Interviewer: How does a binder grip a helical surface where greasy and aromatic side chains lie beside acidic ones? Our target is an RNA polymerase sigma-70 region 4 domain-containing protein from Bacillota, and the binder is a nanobody.

Target sequence: MKTFSMIREDLKNIRYYYSRQKEMTNSARIVGESTILKTIEAYNAAICQASPKLYELYVCMYVENKTQEAAAEEFGYAREHITRLNKQLLRFLQNHLTA

Starting nanobody: EVQLVESGGGVVQPGGSLRLSCAASGFFLTFYIMYWYRQAAGIERELIASINYEGIIEYVDSVKGRFTISRDNSENTMYLQMNSLRAEDTGLYYCARLKTAWLVPFGEVSPGYLYWGQGTLVTVSS

Backbone model:
């Protein structure tokens, strides 16, 4: 089972991957053979089993690369509530990722 | 910025086929519910098909068995293959993306919650 620290590091790397892909033109793409693609595949499989709210948070923060404050505004929640939801997301991922 | 660009519309005879494309930019389409809508002259836009992020596909009854939705995540593009076309299929075809990434039951999405493409015209006439 991954620790929260390991999951946070994975999520940081996932955010970086998607931010780089977003900056590429249609004619230029980063094609990775790295472990990040295997990590992304595992996280995508896990998150598809999550509640809609946790799925939406994952996409907002780690695929679309928004801050917790921006996510709070988008969802109509207090920033403190987004912080709690993100902790729930970490716990969900810990329980659904294979180590 | 979110952009959706439809292409592939044209004029065909009844019984013909067309393949529509929806090129997405500014987001990764695989994470969102994507839709095809159509609009005949003087009528409200009609939802005809969807594909969600799990790959689950839904169609309205009038197009089932004739239309096939698909996507190519590596090209960030959604497709609509239209076979056995009828005059009643004539209209402006739009792709759309749900503004949020959550699951919504088929047919329950409000147009205000969608990003829209510009549309591509399909005319079925002899």
């Amino acid at each position: 089972m991954k620790t929260f620290s390991m999951i946070r590091e994975d999520l940081k790397n996932i955010r970086y991957y998607y931010s780089r892909q977003k900056e590429m033109t249609n004619s230029a793409r980063i094609v990775g053979e790295s472990t990040i693609l295997k990590t992304i595949e595992a996280y995508n499989a896990a998150i598809c089993q999550a509640s809609p709210k946790l799925y939406e948070l994952y996409v907002c923060m780690y695929v679309e690369n928004k801050t917790q404050e921006a996510a709070a505004e988008e969802f109509g929640y207090a920033r403190e509530h987004i912080t709690r939801l993100n902790k729930q997301l970490l716990r969900f991922l810990q329980n659904h990722l294979t180590a | 910025e979110v952009q959706l660009v439809e292409s592939g519309g044209g004029v065909v005879q009844p019984g013909g086929s067309l393949r529509l494309s929806c090129a997405a930019s500014g987001f990764f389409l695989t994470f969102y519910i994507m839709y095809w809508y159509r609009q005949a002259a003087g009528i409200e836009r009609e939802l005809i098909a969807s594909i969600n992020y799990e790959g689950i596909i839904e169609y309205v009854d009038s197009v089932k068995g004739r239309f096939t939705i698909s996507r190519d995540n590596s090209e960030n593009t959604m497709y609509l293959q239209m076979n056995s076309l009828r005059a009643e299929d004539t209209g402006l075809y739009y792709c759309a993306r749900l503004k949020t990434a959550w699951l919504v039951p088929f047919g329950e999405v409000s147009p205000g919650y969608l990003y829209w493409g510009q549309g591509t015209l399909v005319t079925v006439s002899s």

Designer: Every structure and binding effect here is computed rather than measured. Numbering runs sequentially along each chain, without an antibody scheme.

In the binder's CDR1 loop, Phe28 and Phe31 lie against a patch that includes target Tyr18 and Val63, while Tyr32 hydrogen-bonds to target Glu64. Tyr53 in CDR2 and Ala101 in CDR3 both meet target Tyr55.

Interviewer: Does a variant with Thr30Gln and Trp102Lys bind more tightly than the start?

Designer: Yes, it is predicted to bind far more tightly. In CDR1, Thr30 has no stable contact, whereas Gln30 grazes target Asn44 and Tyr55. Lys102 gives up the tryptophan's packing on target Pro52 but stays against Glu56, adding a hydrogen bond from its own backbone. A positive charge may suit that acidic neighbour, though neither edit can be credited alone. This variant becomes the reference, the design that edits are made on and compared with.

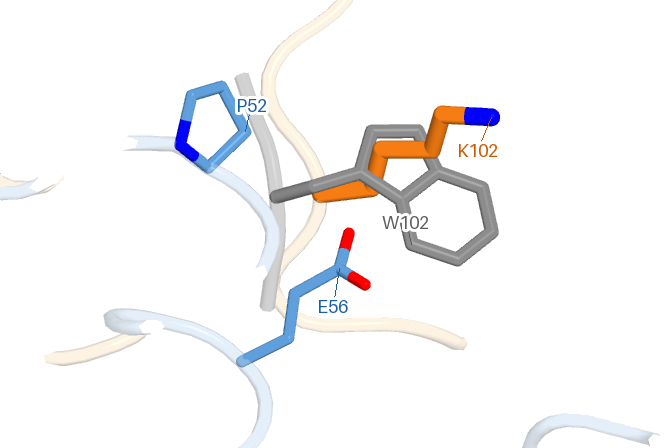
Trp102Lys beside target Pro52 and Glu56, with the old side chain gray, the new one orange and target residues blue. The close-ups each come from a single predicted structure, whose polar contacts are dashed; only those that persist from model to model count as bonds in the text.

Interviewer: Is Phe28Tyr with Tyr53Thr better, worse or a tie?

Designer: Far worse, by prediction. In the reference, Phe28 rests on target Tyr18, Gln21, Lys22 and Val63, and binder Tyr53 on target Tyr55. The variant cannot be placed reliably, so there are no new contacts to explain the loss.

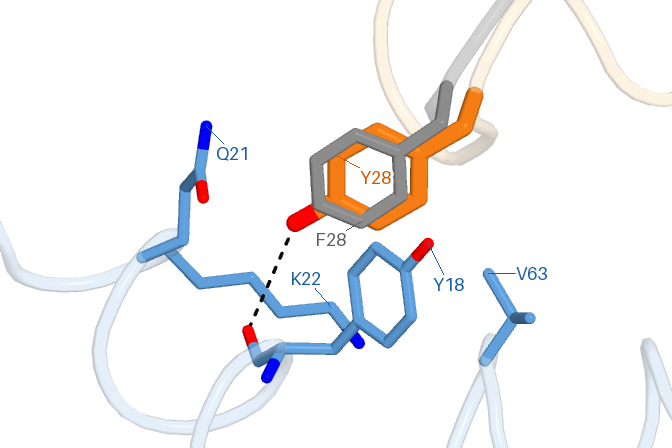
Phe28Tyr with target Tyr18, Gln21, Lys22 and Val63.

Interviewer: Would Phe27Tyr with Tyr53Lys compromise the binder's hold?

Designer: Yes, the hold is expected to loosen. Position 27 in CDR1 loses a faint contact with target Glu64. Lys53 still meets target Tyr55, but a flexible, charged chain may replace a ring poorly.

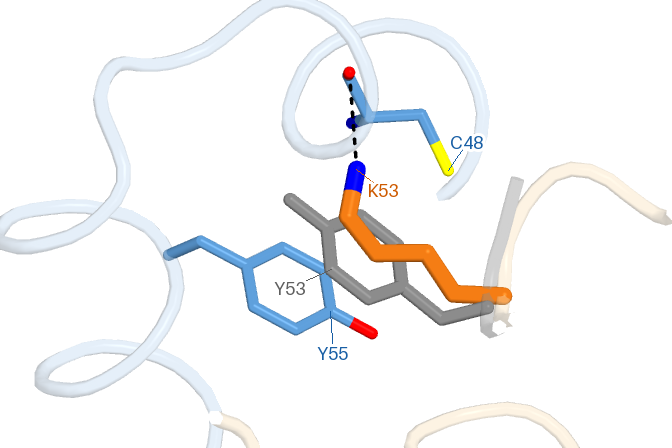
Tyr53Lys with target Cys48 and Tyr55.

Interviewer: Does Phe31Leu with Tyr53Ala bind more tightly than the reference?

Designer: No, modelled binding is far weaker. Leu31 keeps target Asn44 and Tyr55 but loses Tyr18, Val59 and Val63, while Ala53 still touches target Tyr55. The binder shifts: its Phe28 trades target Gln21, Lys22 and Val63 for Ile40, and its Gln30 settles on target Asn44 and Cys48. This pair alone cannot show which edit is costly.

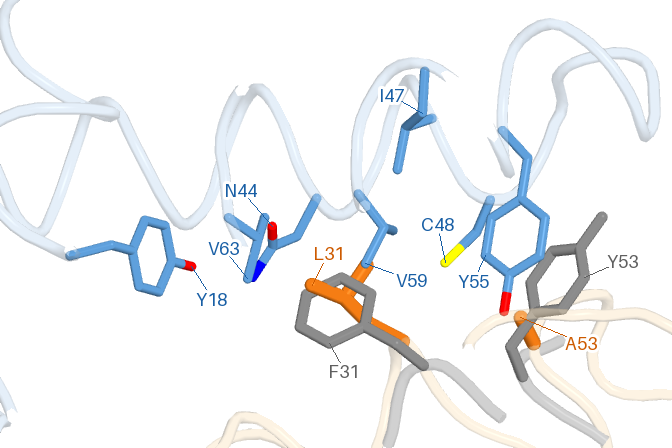
Phe31Leu and Tyr53Ala with target Tyr18, Asn44, Cys48 and Tyr55.

Interviewer: How would you rate Phe28Asn with Phe31Ser?

Designer: Far worse in the prediction, with no dependable pose. Both rings cover target Tyr18 and Val63 in the reference, and small polar side chains probably cannot shield that patch from water.

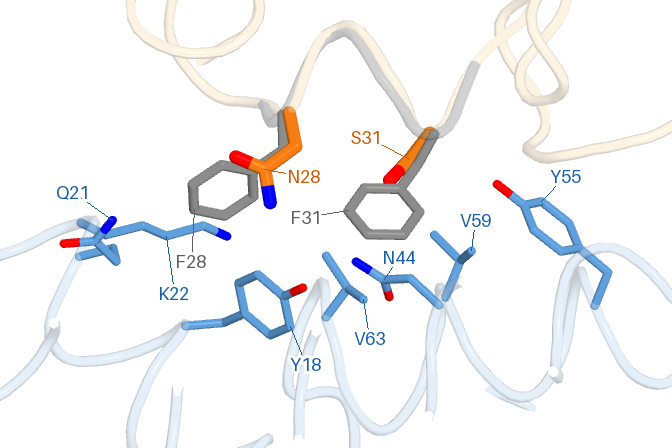
Phe28Asn and Phe31Ser laid onto the reference pose, near target Tyr18, Asn44 and Val63.

Interviewer: Would Ala101Phe with Lys102Gly weaken the grip?

Designer: Yes, the predicted grip suffers badly, and the binder's placement becomes uncertain. Ala101 sits against target Tyr55 and Val59, where a rigid ring may not fit. Glycine also removes the side chain lying on target Glu56, so either edit could be responsible.

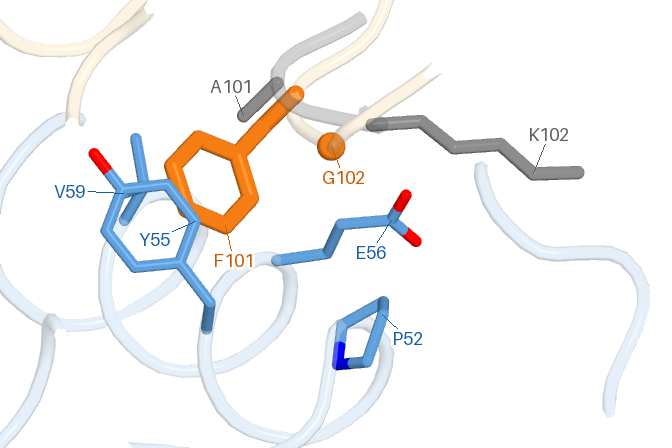
Ala101Phe and Lys102Gly laid onto the reference pose, near target Tyr55, Glu56 and Val59.

Interviewer: Is binding tighter with Tyr32His and Tyr53Arg?

Designer: No, it is computed to be weaker. His32 loses the hydrogen bond to target Glu64, perhaps for lack of reach, while Arg53 stays on target Tyr55. Binder Ala101 gains contact with target Pro52 and Glu56, but binder Lys102 stops packing on that glutamate.

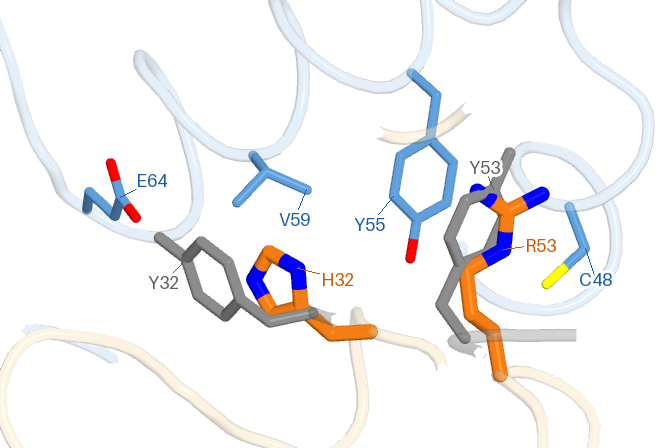
Tyr32His and Tyr53Arg with target Cys48, Tyr55, Val59 and Glu64.

Interviewer: Better, worse or tie for Phe31Tyr with Lys102Arg?

Designer: Predicted to be far worse, with no trustworthy pose. Both edits look conservative, but Phe31 nestles among target Tyr18, Asn44, Val59 and Val63, where an added hydroxyl may be hard to bury. Arginine keeps the positive charge, though its bulk could also matter.

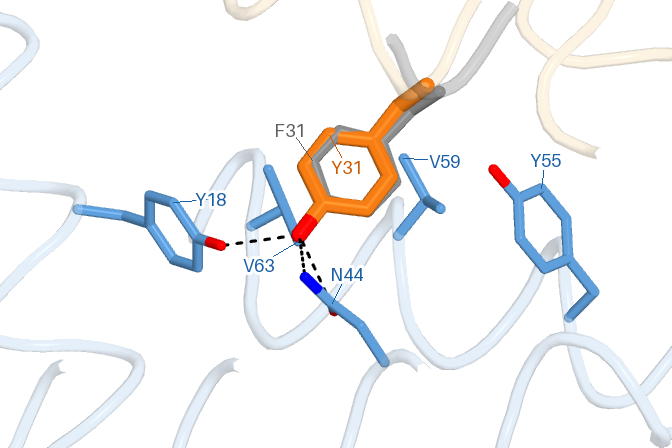
Phe31Tyr with target Tyr18, Asn44, Val59 and Val63.

Interviewer: Would Phe31Trp with Tyr32Lys put the hold at risk?

Designer: Yes, a large loss is predicted, and no clear pose emerges. Tryptophan may overfill the space around binder Phe31, while lysine removes the hydroxyl that bonds to target Glu64.

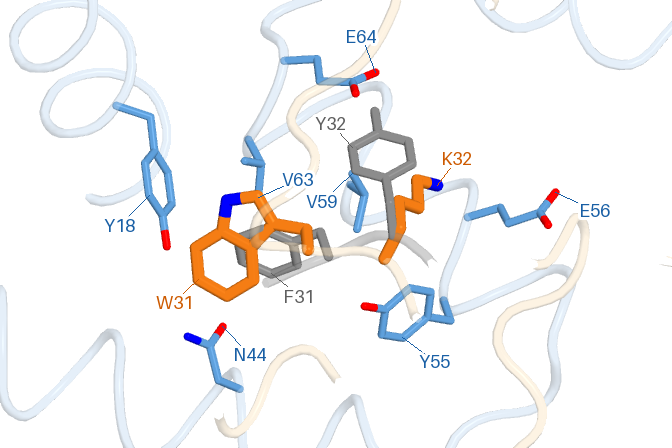
Phe31Trp and Tyr32Lys with target Tyr18, Tyr55, Val59 and Glu64.

Interviewer: Does Phe27Asp with Ala101Arg bind more tightly?

Designer: No, predicted binding is weaker. Arg101 keeps the alanine's contacts and adds salt bridges to target Glu56 and Glu64. However, Asp27 puts a negative charge near that same Glu64, which the phenylalanine only brushes, and Lys102 loses its packing on target Glu56. Those costs may outweigh the bridges.

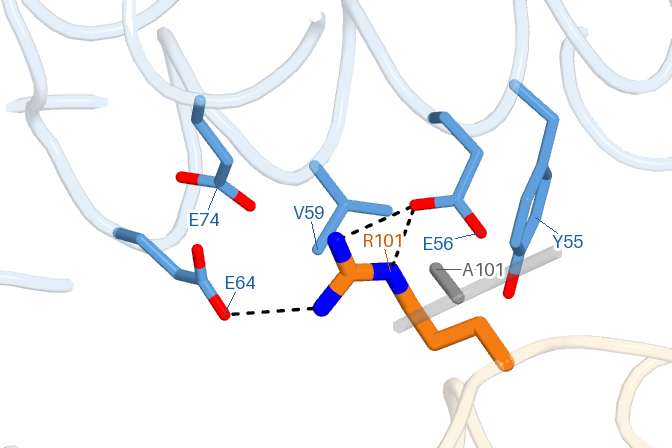
Ala101Arg with target Tyr55, Glu56, Val59 and Glu64.

Interviewer: What is the verdict on Phe28Tyr alone?

Designer: Worse, as modelled. Tyr28 gains a hydrogen bond to the backbone of target Tyr18 and still packs on Tyr18, Gln21 and Val63, but loses Lys22. In this pose, the bond may not repay the cost of taking a hydroxyl out of water.

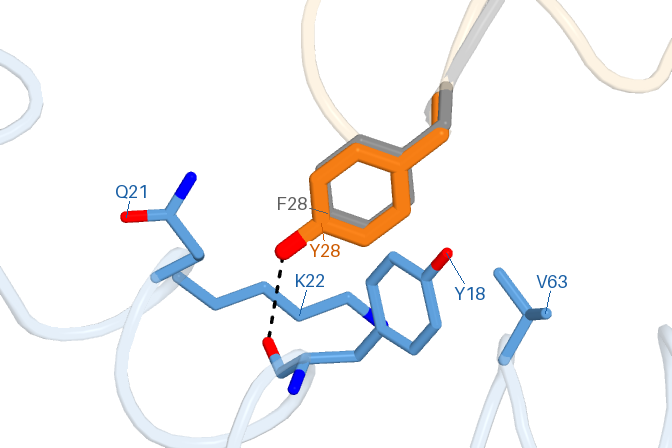
Phe28Tyr beside target Tyr18, Gln21, Lys22 and Val63.

Interviewer: Would Phe28Arg compromise the hold?

Designer: Yes, severely, according to the prediction, which finds no convincing placement. This single edit suggests that the patch around target Tyr18 and Val63 prefers a ring to a long, charged chain.

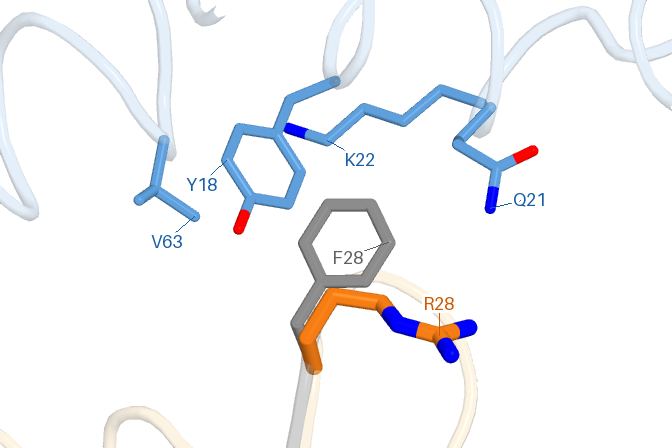
Phe28Arg laid onto the reference pose, near target Tyr18, Gln21, Lys22 and Val63.

Interviewer: Does Phe31Leu by itself tighten binding?

Designer: Yes, predicted binding is tighter, and this becomes the reference. Leu31 keeps the packing on target Asn44 and its own backbone hydrogen bond to target Tyr55, releasing Tyr18, Val59 and Val63. The pose shifts, moving binder Phe28 from target Gln21, Lys22 and Val63 to Ile40. Binder Gln30 gains target Cys48, and binder Tyr32 gains target Val59.

The smaller side chain may let the loops seat better. Since the same edit fares far worse alongside Tyr53Ala, that earlier loss points to the missing tyrosine.

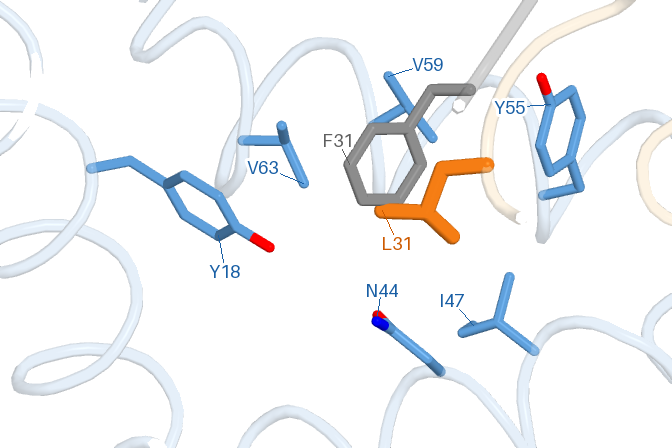
Phe31Leu with target Tyr18, Asn44, Tyr55, Val59 and Val63.

Interviewer: Against that reference, is Tyr53Thr with Lys102Asn better, worse or level?

Designer: Computed to be far worse, with the pose unresolved. In the reference, Tyr53 now lies against target Ile47, Cys48 and Tyr55 and hydrogen-bonds to the backbone of Ala50, a span threonine probably cannot cover. Asparagine also removes a positive charge near target Glu56 and Glu74.

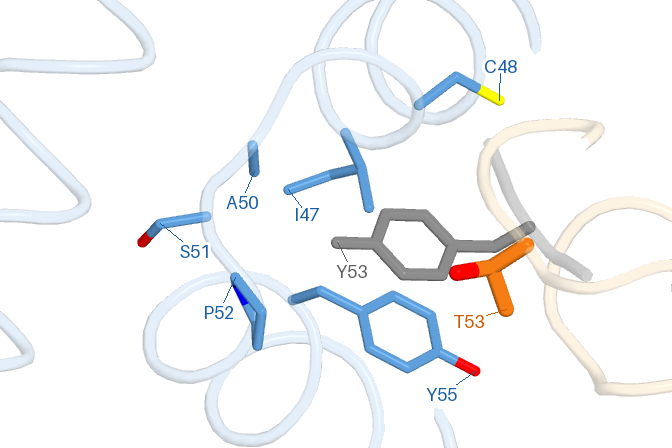
Tyr53Thr laid onto the reference pose, near target Ile47, Cys48, Ala50 and Tyr55.

Interviewer: Would Lys102Asp loosen the grip?

Designer: Yes, the expected loss is large, and no reliable pose remains. Lys102 only skims target Glu56 and Glu74, but charges act at a distance, so both plausibly repel an aspartate.

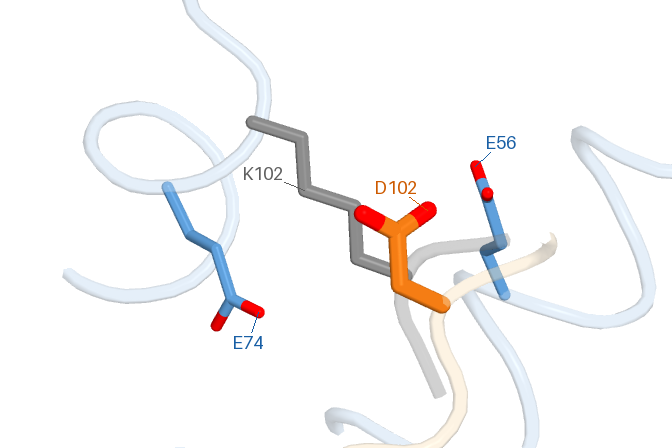
Lys102Asp laid onto the reference pose, near target Glu56 and Glu74.

Interviewer: Does Tyr53Trp with Lys102His bind more tightly?

Designer: No, modelled binding is far weaker. Trp53 keeps target Cys48 and Tyr55 but loses Ile47 and the bond to Ala50. His102 hydrogen-bonds to target Glu74 and packs on it and Phe75, though histidine is mostly uncharged. The lost tyrosine contacts, the lost charge or both may be responsible.

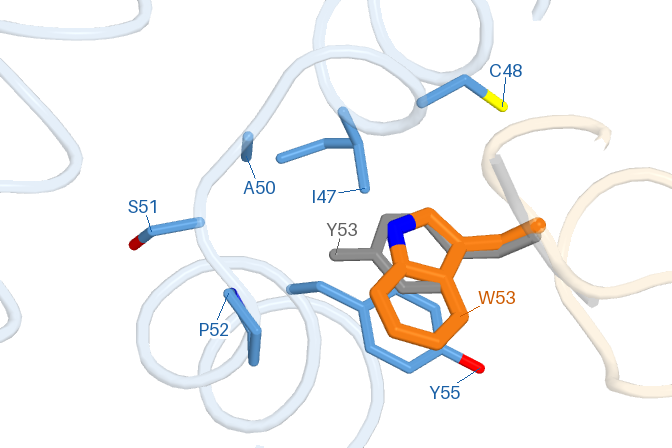
Tyr53Trp with target Ile47, Cys48, Ala50 and Tyr55.

Interviewer: How does Phe28Leu with Tyr32Phe rate?

Designer: Far worse by prediction, without a credible pose. Leucine removes the ring resting on target Tyr18 and Ile40, and Phe32 lacks the hydroxyl that bonds to target Glu64. The two effects cannot be separated.

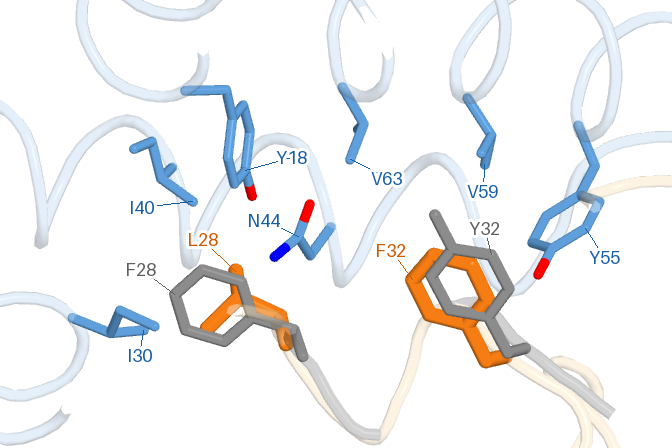
Phe28Leu and Tyr32Phe with target Tyr18, Ile40 and Val59.

Interviewer: Would Phe28Tyr with Glu54Gln compromise the hold?

Designer: Unlikely; the hold is predicted to tighten, and both edits are kept. Tyr28 rests on target Tyr18 and Ile40, just as phenylalanine does. In CDR2, Glu54 only brushes target Cys48 and Ala50, whereas Gln54 hydrogen-bonds to the Ala50 backbone. Binder Tyr53 also gains a bond to the backbone of target Ser51.

Phe28Tyr alone is unfavorable in the earlier pose, so either the shifted pose suits it or Glu54Gln more than compensates. No variant distinguishes these explanations.

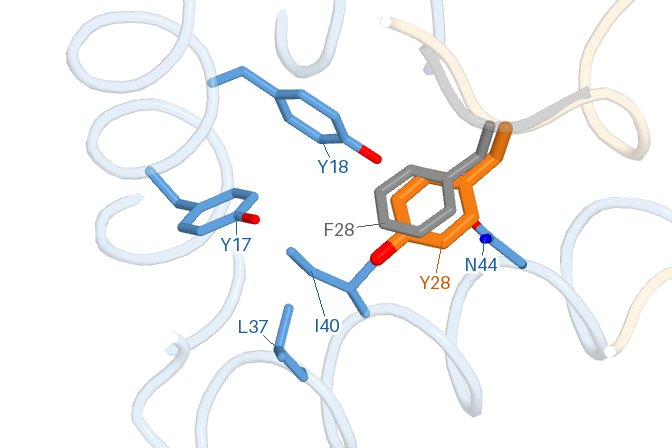
Phe28Tyr with target Tyr17, Tyr18, Leu37, Ile40 and Asn44.

Interviewer: Which design ranks best overall?

Designer: That one, carrying Phe28Tyr, Thr30Gln, Phe31Leu, Glu54Gln and Trp102Lys. It is predicted to bind far better than the start, with moderate confidence in the modelled interface.

Its sequence is: EVQLVESGGGVVQPGGSLRLSCAASGFYLQLYIMYWYRQAAGIERELIASINYQGIIEYVDSVKGRFTISRDNSENTMYLQMNSLRAEDTGLYYCARLKTAKLVPFGEVSPGYLYWGQGTLVTVSS

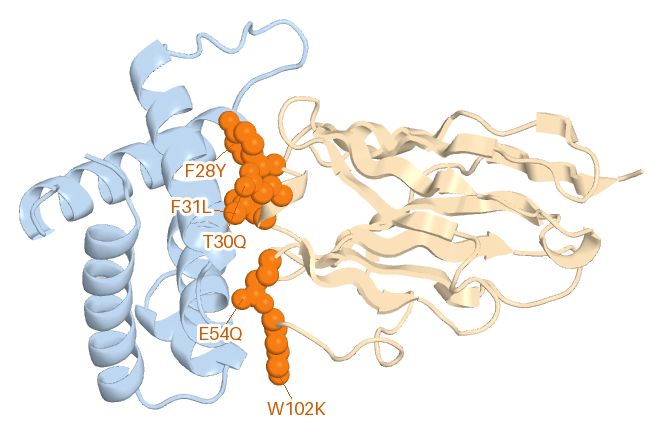
The whole final complex, with the target pale blue, the binder pale orange and side chains that differ from the start as orange spheres.

Interviewer: So what does this target want from a binder?

Designer: In CDR1, the predictions favor an aromatic ring at 28 against target Tyr18 and Ile40, leucine at 31 against target Asn44, and tyrosine at 32 reaching target Val59 and Glu64. In CDR2, they favor tyrosine at 53, which packs on target Ile47, Cys48 and Tyr55 while bonding to the neighbouring loop's backbone. Glutamines at 30 and 54 add contacts, though neither is assessed alone. In CDR3, the favored design has a small Ala101 on target Val59, a positive Lys102 by target Phe75, and Leu103 against target Pro52, Tyr55 and Glu56.

The predictions argue most directly against arginine at binder position 28, aspartate at 102 and alanine at 53. With less certainty, because the edits come in pairs, they also disfavor other replacements of Tyr53 or Tyr32, serine or larger rings at 31, bulk at 101, and a negative charge near target Glu64.